User: The target is a bacteriophage protein, possibly a single domain of it.

Target sequence: MEDPLVADFPFNIALGRAVEFYWRVKNGDPANSALLVVALAASGVESDAVLRDKVSLADVVLGNTNEATNAGYSRKVLLAADLALYEPDYDNDRVDIDIPDQTWTAVQATGGAWSKLLVCYRPAPSSTDAQIIPISAHDFGITPDGSDVVAQINSLGFYRAAPA

Starting minibinder: MSEEEFNELLNIVKTGNLDEVKSALEDYLKNKSDEIFKKDPDSTSFKYDGYFFRYSIFLGGKYLSFYAQKDDKSVILFYDLKKGKPLLIEYR

The two are predicted to dock like this:
């Protein structure tokens, strides 16, 4: 019997800003901003209710929640050139965003399982974790085993996850 | 927020330039807000009677990002201030 999956959620600090952050990175306002993809370790991970109120990446990993440490893992940095340009659809009041699939090569088992991926906004290359804004969290329960890890993240899961 | 109240706020957003939009939103909300706070210097957040509002104006005043929520209902608006047209309206 499969339990219901925990839904993706937006961080309260970033409510309604996912499209804005995507457009800021794509358009260089400010210059050299980025979206990040950050993996969280399963060990110690705090509940969605606790996490959604965190105000920075530093805040997310300050308590019992930890960033993944497996060899082969590092944060993904998505710059303007890594993001598709989506044209506004003024006739249907739409603009779509999407984050391309992310691949980590040869992620080693040492370091343990992952539980979530975060999408974050990094205002500048020099940003500290205290300056990085978490946008959304996505359930991503996997146990690295030395093979490649591929994550598919789309715009609907990017910022609309909430408990049912 | 009632649909009528939300439509009033949306009409304020649709009728003005950058400074007028910001001023109109703040005037509309200032006596209704339980709490006014900012966590980001380029955005403004309000809380009123279970409503949560956030907006920011960016790319040199070209775009507005607006968010409103009460209970489990919300709306996201991404608006082209130069053209006076919404780019995204999403109800949840």
């Amino acid at each position: 019997m499969e339990d219901p999956l925990v839904a993706d959620f937006p961080f309260n600090i970033a409510l309604g800003r996912a499209v804005e952050f995507y457009w800021r990175v794509k358009n260089g306002d400010p210059a050299n901003s980025a979206l990040l993809v950050v993996a969280l370790a399963a060990s110690g991970v705090e509940s969605d209710a606790v996490l959604r109120d965190k105000v920075s990446l530093a805040d997310v990993v300050l308590g019992n929640t930890n960033e993944a440490t497996n060899a082969g893992y590092s944060r993904k940095v998505l710059l303007a050139a890594d993001l598709a340009l989506y044209e506004p659809d003024y006739d249907n009041d739409r603009v779509d965003i999407d984050i391309p699939d992310q691949t980590w090569t040869a992620v080693q088992a040492t370091g343990g399982a992952w539980s979530k991926l975060l999408v974050c906004y990094r205002p500048a290359p020099s940003s500290t974790d205290a300056q990085i804004i978490p946008i959304s969290a996505h359930d991503f329960g996997i146990t690295p085993d030395g093979s490649d890890v591929v994550a598919q993240i789309n715009s609907l899961g990017f910022y609309r996850a909430a408990p049912a | 927020m009632s649909e009528e109240e939300f439509n009033e706020l949306l009409n304020i957003v649709k009728t003005g330039n950058l400074d007028e939009v910001k001023s109109a939103l703040e005037d509309y909300l200032k006596n209704k807000s339980d709490e006014i706070f900012k966590k980001d210097p380029d955005s403004t957040s309000f809380k009123y009677d279970g409503y949560f509002f956030r907006y920011s104006i960016f790319l040199g005043g070209k775009y507005l990002s607006f968010y409103a929520q009460k209970d489990d209902k919300s709306v996201i608006l991404f608006y082209d201030l130069k053209k006076g047209k919404p780019l995204l309206i999403e109800y949840r």

Reply: All structures and outcomes here are computed predictions, untested by experiment.

User: The first variant combines Asn17Asp in a binder loop, Lys22Glu in helix 2 and Lys85Arg in strand 6. The starting design has no reliable placement, so its contacts are unknown. Is this a weaker or stronger partner?

Reply: Neither, by prediction. Its placement is also uncertain, and the starting design remains the incumbent, the best so far.

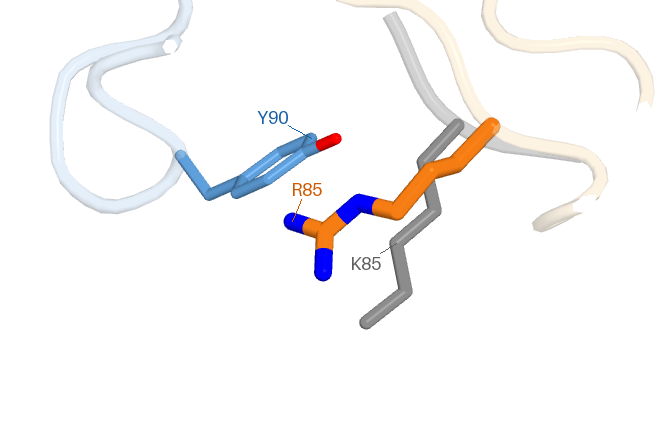
Lys85Arg with target Tyr90, showing the old side chain in gray, the new in orange and the target in blue. Only one of the repeated predictions is pictured each time, with dashes for its possible hydrogen bonds; the text counts only contacts that most of the models share.

User: Is Arg54Pro with Phe58Leu, both in strand 3, predicted to be an improvement?

Reply: No, a step backward. Proline may disrupt the strand, but there are no dependable contacts to explain the result.

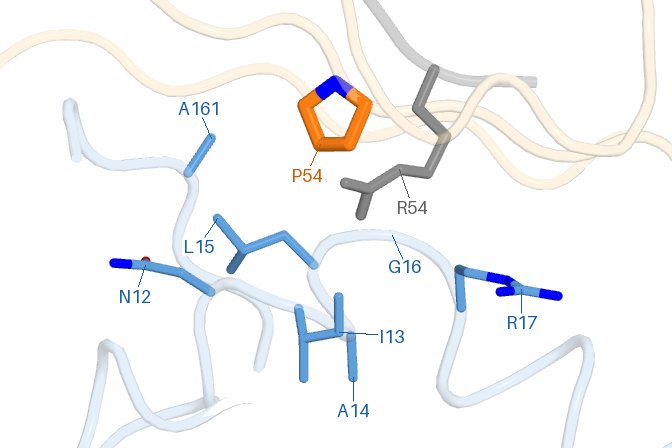
Arg54Pro with target residues Asn12 through Arg17.

User: Are Asp40Asn in a loop and Phe52Tyr and Phe58Arg in strand 3 expected to enhance or reduce affinity?

Reply: They are expected to reduce it. The binder still has no settled position, leaving the cause open.

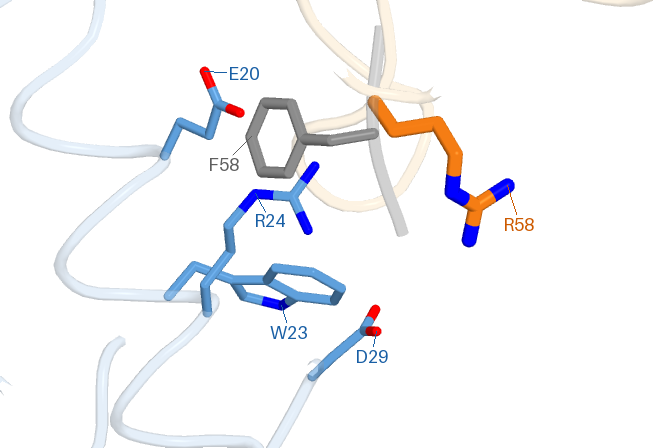
Phe58Arg with target Glu20, Trp23, Arg24 and Asp29.

User: Following Ser56Gly in strand 3, Leu59Glu in a loop and Pro86Met in strand 6, how does the binder compare?

Reply: It is predicted to bind worse than the incumbent, again without a trustworthy interface to interpret.

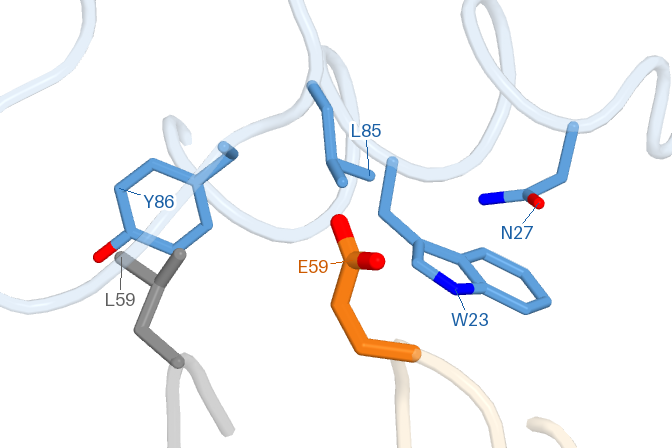
Leu59Glu with target Trp23, Asn27, Leu85 and Tyr86, the old binder overlaid on the new pose.

User: Does Arg54His in strand 3, with Tyr63Val and Ser65Lys in strand 4, make a weaker or stronger partner?

Reply: Weaker, the prediction suggests. The placement is too uncertain to say why.

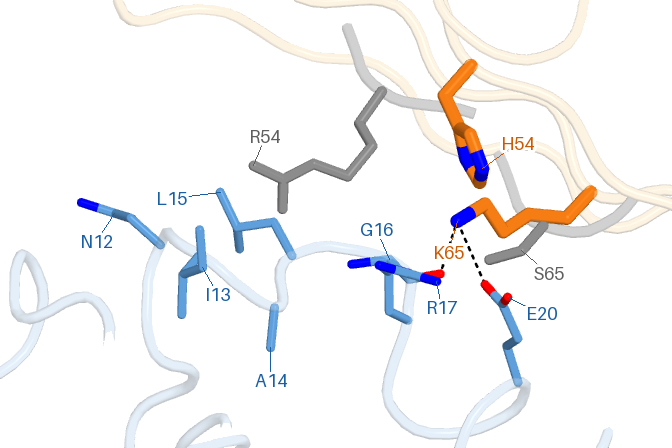
Ser65Lys and Arg54His with target Asn12 through Arg17 and Glu20.

User: Is the variant with Phe58Lys in strand 3, Gln69Ser in strand 4 and Glu90Asn in strand 6 predicted to improve on the incumbent?

Reply: No, it is a step backward. With no reliable picture of where the binder sits, the loss cannot be traced to any contact or single replacement.

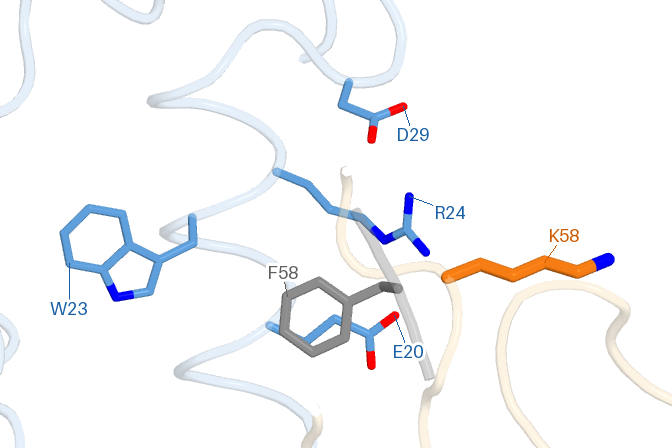
Phe58Lys with target Glu20, Trp23, Arg24 and Asp29.

User: Is Ser65Asn in strand 4, with Pro86Ile and Ile89Leu in strand 6, expected to enhance or reduce affinity?

Reply: It is expected to enhance it, and this variant becomes the incumbent, now with a credible pose. Binder Asn65 hydrogen-bonds to target Glu20 and the backbone of target Gly16. Binder Ile86 grazes target Asp93, while Leu89 makes no lasting contact. The new bonds may help, as may removing proline from a strand, but their effects cannot be separated.

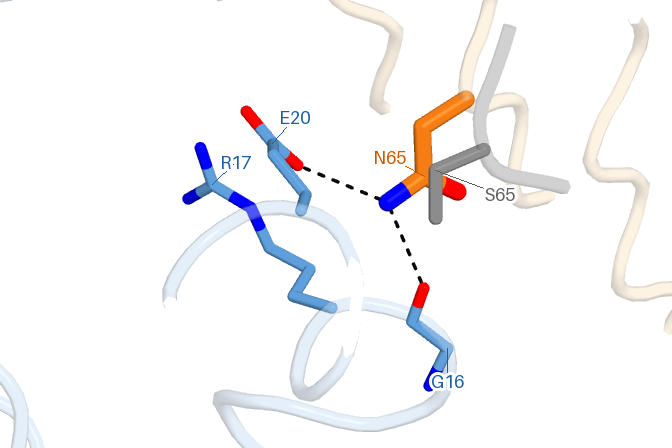
Ser65Asn with target Gly16, Arg17 and Glu20.

User: Leu29Ser in helix 2, Lys39Phe in a loop and Leu89Tyr in strand 6 replace residues without consistent target contacts. Following these, how does the binder compare?

Reply: It is predicted to bind far better, and all three carry forward. Binder Phe39 rests against target Ile13, and binder Tyr89 brushes target Ala162 and Ala164. Binder Asp40 gains a salt bridge to target Arg17 and contact with Ile133, while binder Lys22 loses its bridge to target Asp93. A hydrophobic contact beside a charge pair plausibly anchors the loop, though no replacement is isolated.

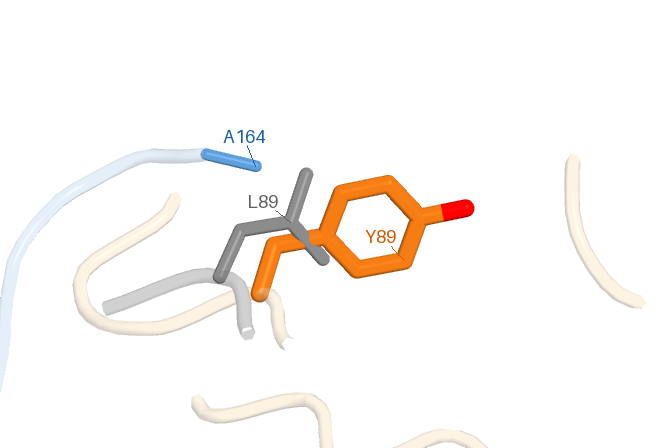
Leu89Tyr with target Ala164.

User: Binder Asn65 bonds to target Gly16 and Glu20, and binder Lys85 lies against target Tyr90. Is the Asn65Ser, Lys85Arg variant a weaker or stronger partner?

Reply: It is predicted to be stronger, so both are kept. The restored Ser65 loses the target Gly16 bond but nestles against Glu20, still bonding to it. Binder Arg85 retains target Tyr90. Binder Ser43 and Ser56 gain hydrogen bonds to target Arg17 and Arg24, respectively, suggesting a better polar fit along the target's helix. Asparagine at 65 is evidently unnecessary for the pose.

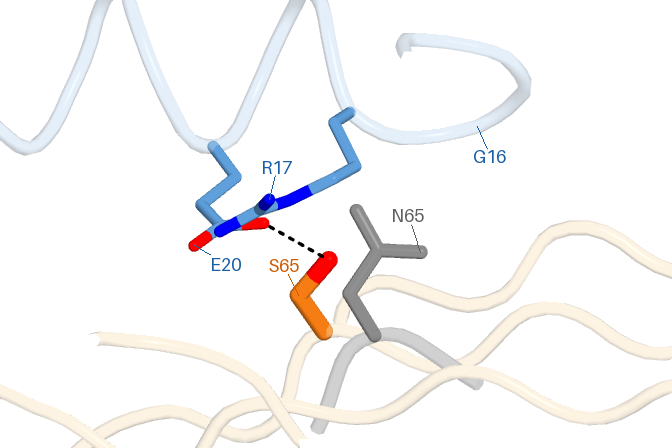
Asn65Ser with target Gly16, Arg17 and Glu20.

User: Binder Arg54 hydrogen-bonds to the target backbone at Ile13 and Leu15 and leans on Arg17. Binder Leu88, in strand 6, contacts target Val19. Is Arg54Lys with Leu88Phe a predicted improvement?

Reply: No, a large step backward. Lys54 keeps only the bond to target Ile13, and Phe88 meets target Ala161, Ala162 and Pro163 instead of Val19. Lysine probably cannot span backbone carbonyls as arginine's branched head does, and the ring may not fit leucine's space. Either could be responsible.

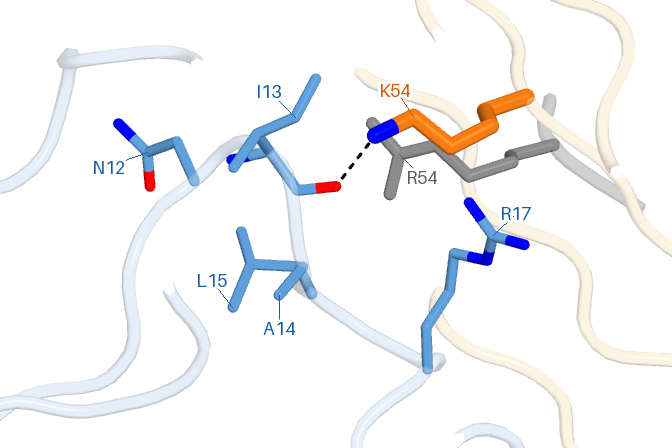
Arg54Lys with target Asn12 through Leu15 and Arg17.

User: Binder Ser56 hydrogen-bonds to target Glu20 and Arg24, and binder Ile86 contacts target Asp93. Is Ser56Tyr with Ile86Phe expected to enhance or reduce affinity?

Reply: It is expected to reduce it greatly. Tyr56 lies against target Arg24 and bonds to Asp29, while Phe86 only skims target Ala164. The binder shifts, losing its Ser43 bond to target Arg17. The rings may be too bulky for the earlier arrangement.

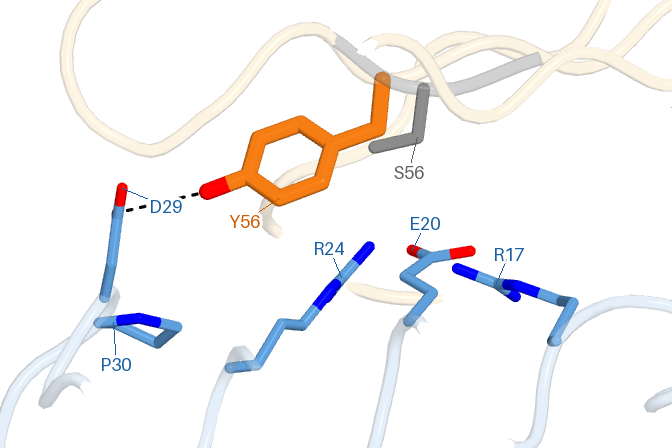
Ser56Tyr with target Glu20, Arg24 and Asp29.

User: Binder Tyr79, in strand 5, has no persistent target contact. Following Tyr79Arg, how does binding compare?

Reply: It is predicted to be better, giving a new incumbent. Arg79 has no persistent contact either. Binder Phe58 gains contact with target Trp23 and Asp29, while binder Arg54 approaches the like charge of target Arg17. The benefit belongs to this replacement and seems indirect, but the contacts do not establish how.

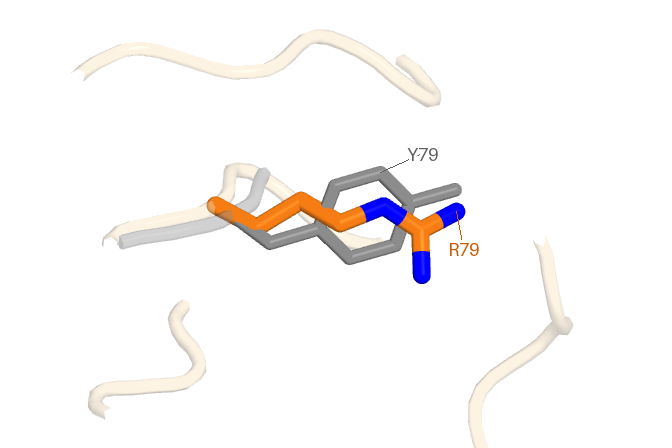
Tyr79Arg, with no target residue near enough to draw.

User: Binder Phe58 contacts target Glu20, Trp23, Arg24 and Asp29. Binder Leu87, in strand 6, touches target Trp23 and Pro88 and pairs backbones with Arg94 and Val95. Is the Phe58Ala, Leu87Ala variant weaker or stronger?

Reply: Neither, by prediction, so the incumbent stays. Ala58 retains only glancing contacts. Ala87 loses target Trp23 but keeps Pro88 and the backbone hydrogen bonds, which may matter more here than side-chain bulk.

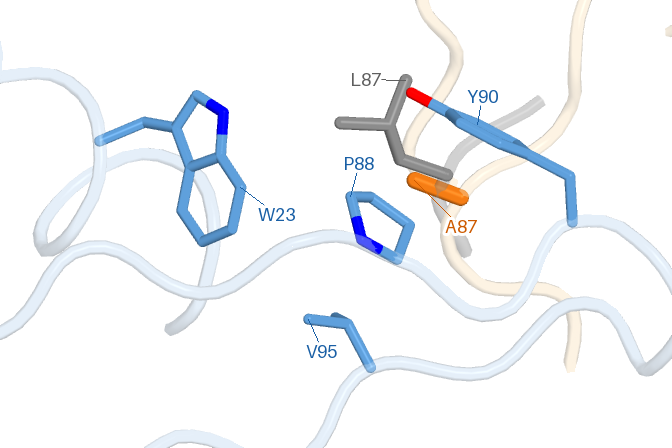
Leu87Ala with target Trp23, Pro88, Tyr90 and Val95.

User: Binder Gly60, in a loop, grazes target Asp29, and binder Tyr67, in strand 4, rests on target Leu15. Is the Gly60Arg, Tyr67Ile variant predicted to improve on the incumbent?

Reply: No, it falls far behind. Both new residues keep those contacts, but the pose moves, separating binder Ile76 from target Gly16 and binder Phe78 from target Glu20. The local contacts do not explain this; losing glycine's flexibility or tyrosine's shape might.

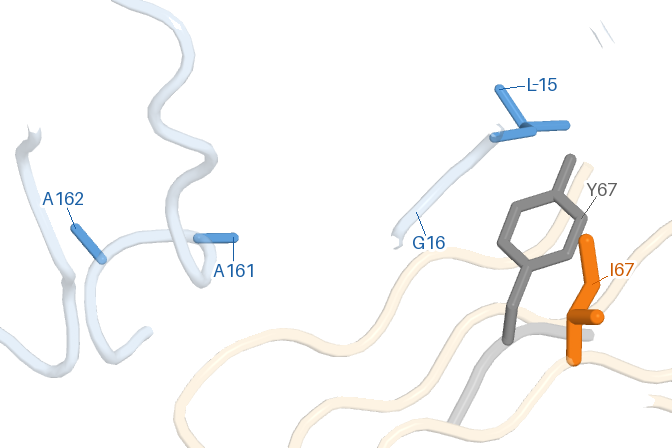
Tyr67Ile with target Leu15, Gly16, Ala161 and Ala162.

User: Binder loop residues Phe39 and Asp42 touch target Ile13 and Arg24, respectively, and binder Phe58 covers the target's helix. Are Phe39Leu, Asp42Pro and Phe58Tyr together expected to enhance or reduce affinity?

Reply: They are expected to reduce it. Leu39 keeps target Ile13, Pro42 makes only faint contacts, and Tyr58 loses target Trp23 and Asp29. Binder Pro41 gains contacts as binder Asp40 loses its salt bridge to target Arg17, so the added proline may be reshaping the loop unfavorably.

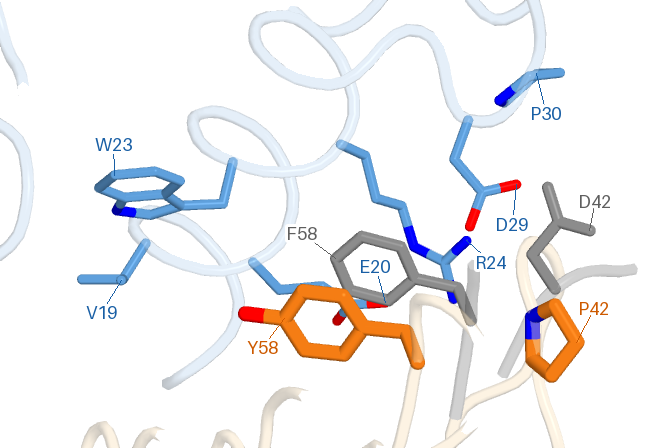
Phe58Tyr and Asp42Pro with target Glu20, Trp23, Arg24 and Asp29.

User: Binder Leu88 sits against target Val19 and Arg94. Following Leu88Lys, how does binding compare?

Reply: It is predicted to be worse. Lys88 merely brushes target Arg160, and the pose shifts, parting binder Leu87 from target Trp23. A positive charge probably suits neither the nonpolar valine nor the arginine beside this position.

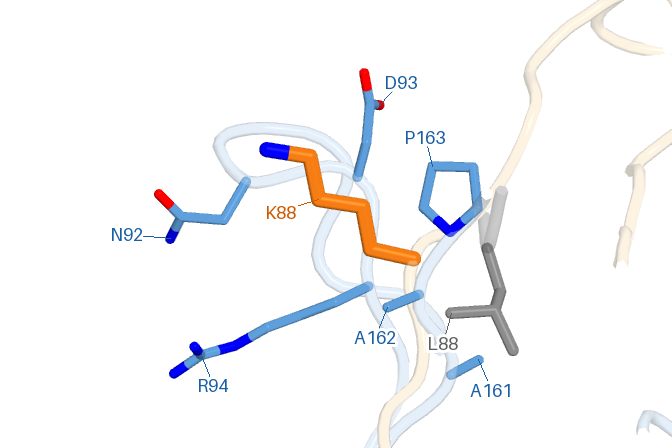
Leu88Lys with target Asn92 through Arg94 and Ala161 through Pro163, the old binder overlaid on the new pose.

User: Binder Ser43, in a loop, bonds to target Arg17, and binder Ser56 to target Glu20 and Arg24. Do Ser43Ala and Ser56Ala, plus Leu88Tyr beside target Val19, make a weaker or stronger partner?

Reply: Far weaker, as modelled. The alanines cannot make those bonds, Tyr88 scarcely reaches target Arg160 and Ala161, and the binder moves. Both the missing serine hydroxyls and the bulkier ring could contribute.

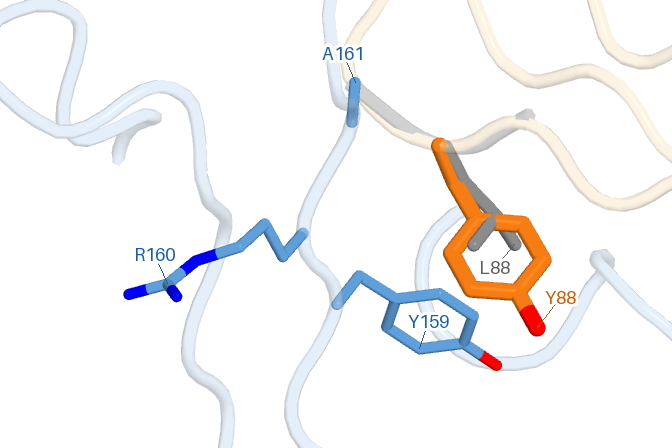
Leu88Tyr with target Tyr159, Arg160 and Ala161, the old binder overlaid on the new pose.

User: Binder Tyr67 contacts target Leu15, and binder Phe78, in strand 5, contacts target Val19, Glu20 and Trp23. Is the Tyr67Met, Phe78Val variant a predicted improvement?

Reply: No, a large step backward. The pose changes, Met67 has no stable contact, and Val78 just reaches target Gly16. Removing both rings probably leaves this largely nonpolar patch poorly covered.

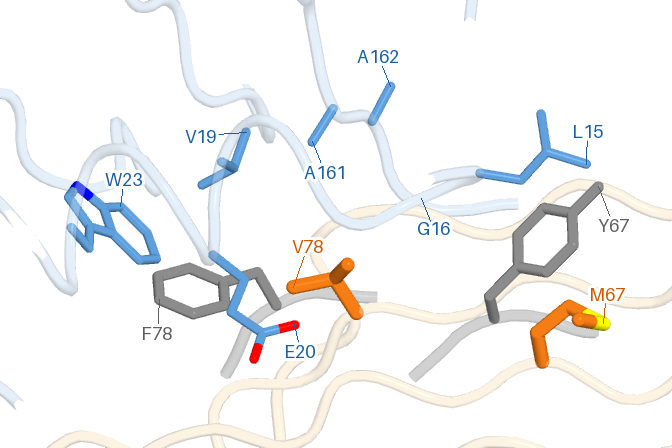
Phe78Val and Tyr67Met with target Leu15, Gly16, Val19, Glu20 and Trp23.

User: Which design is best overall, and what does this target want?

Reply: The incumbent established by Tyr79Arg is best, with a confident modelled interface and far better predicted binding than the start. It carries Leu29Ser, Lys39Phe, Tyr79Arg, Lys85Arg, Pro86Ile and Ile89Tyr.

Final sequence: MSEEEFNELLNIVKTGNLDEVKSALEDYSKNKSDEIFKFDPDSTSFKYDGYFFRYSIFLGGKYLSFYAQKDDKSVILFRDLKKGRILLYEYR

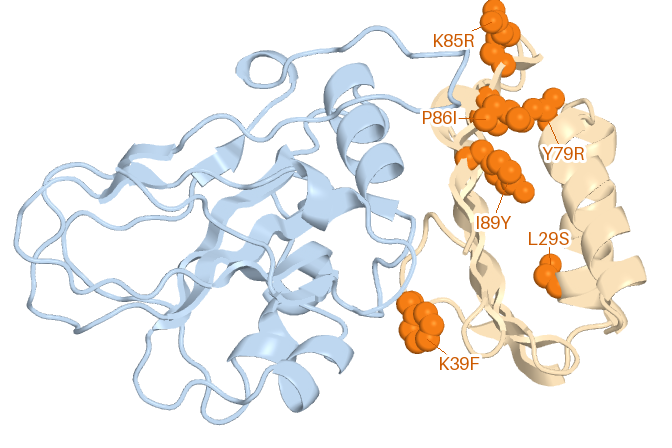
The final complex, with the target pale blue, the binder pale orange and side chains differing from the start as orange spheres.

The predictions favor a binder sheet whose strand 6 pairs with the target's backbone, through binder Leu87 to target Arg94 and Val95 and binder Tyr89 to target Asp93. Alongside, binder Arg85 meets target Tyr90, and binder Glu90 forms a salt bridge with target Arg94. They favor nonpolar cover for target Ile13, Leu15, Val19 and Trp23, supplied by binder rings at 39, 67 and 78 and leucine at 88. On the polar side, they favor binder Arg54 reaching the target's backbone, binder Asp40 opposite target Arg17, and small hydroxyl side chains at 43, 56 and 65 for target Arg17, Glu20 and Arg24. Binder Arg79 is favored without direct contact, while the bulk at 58 and 87 appears dispensable.

The predictions argue against lysine at binder position 88. Less certainly, because these replacements come in combinations, they also disfavor rings at 56, 86 or 88, proline at 42, and giving up binder Arg54, Gly60, Tyr67 or Phe78.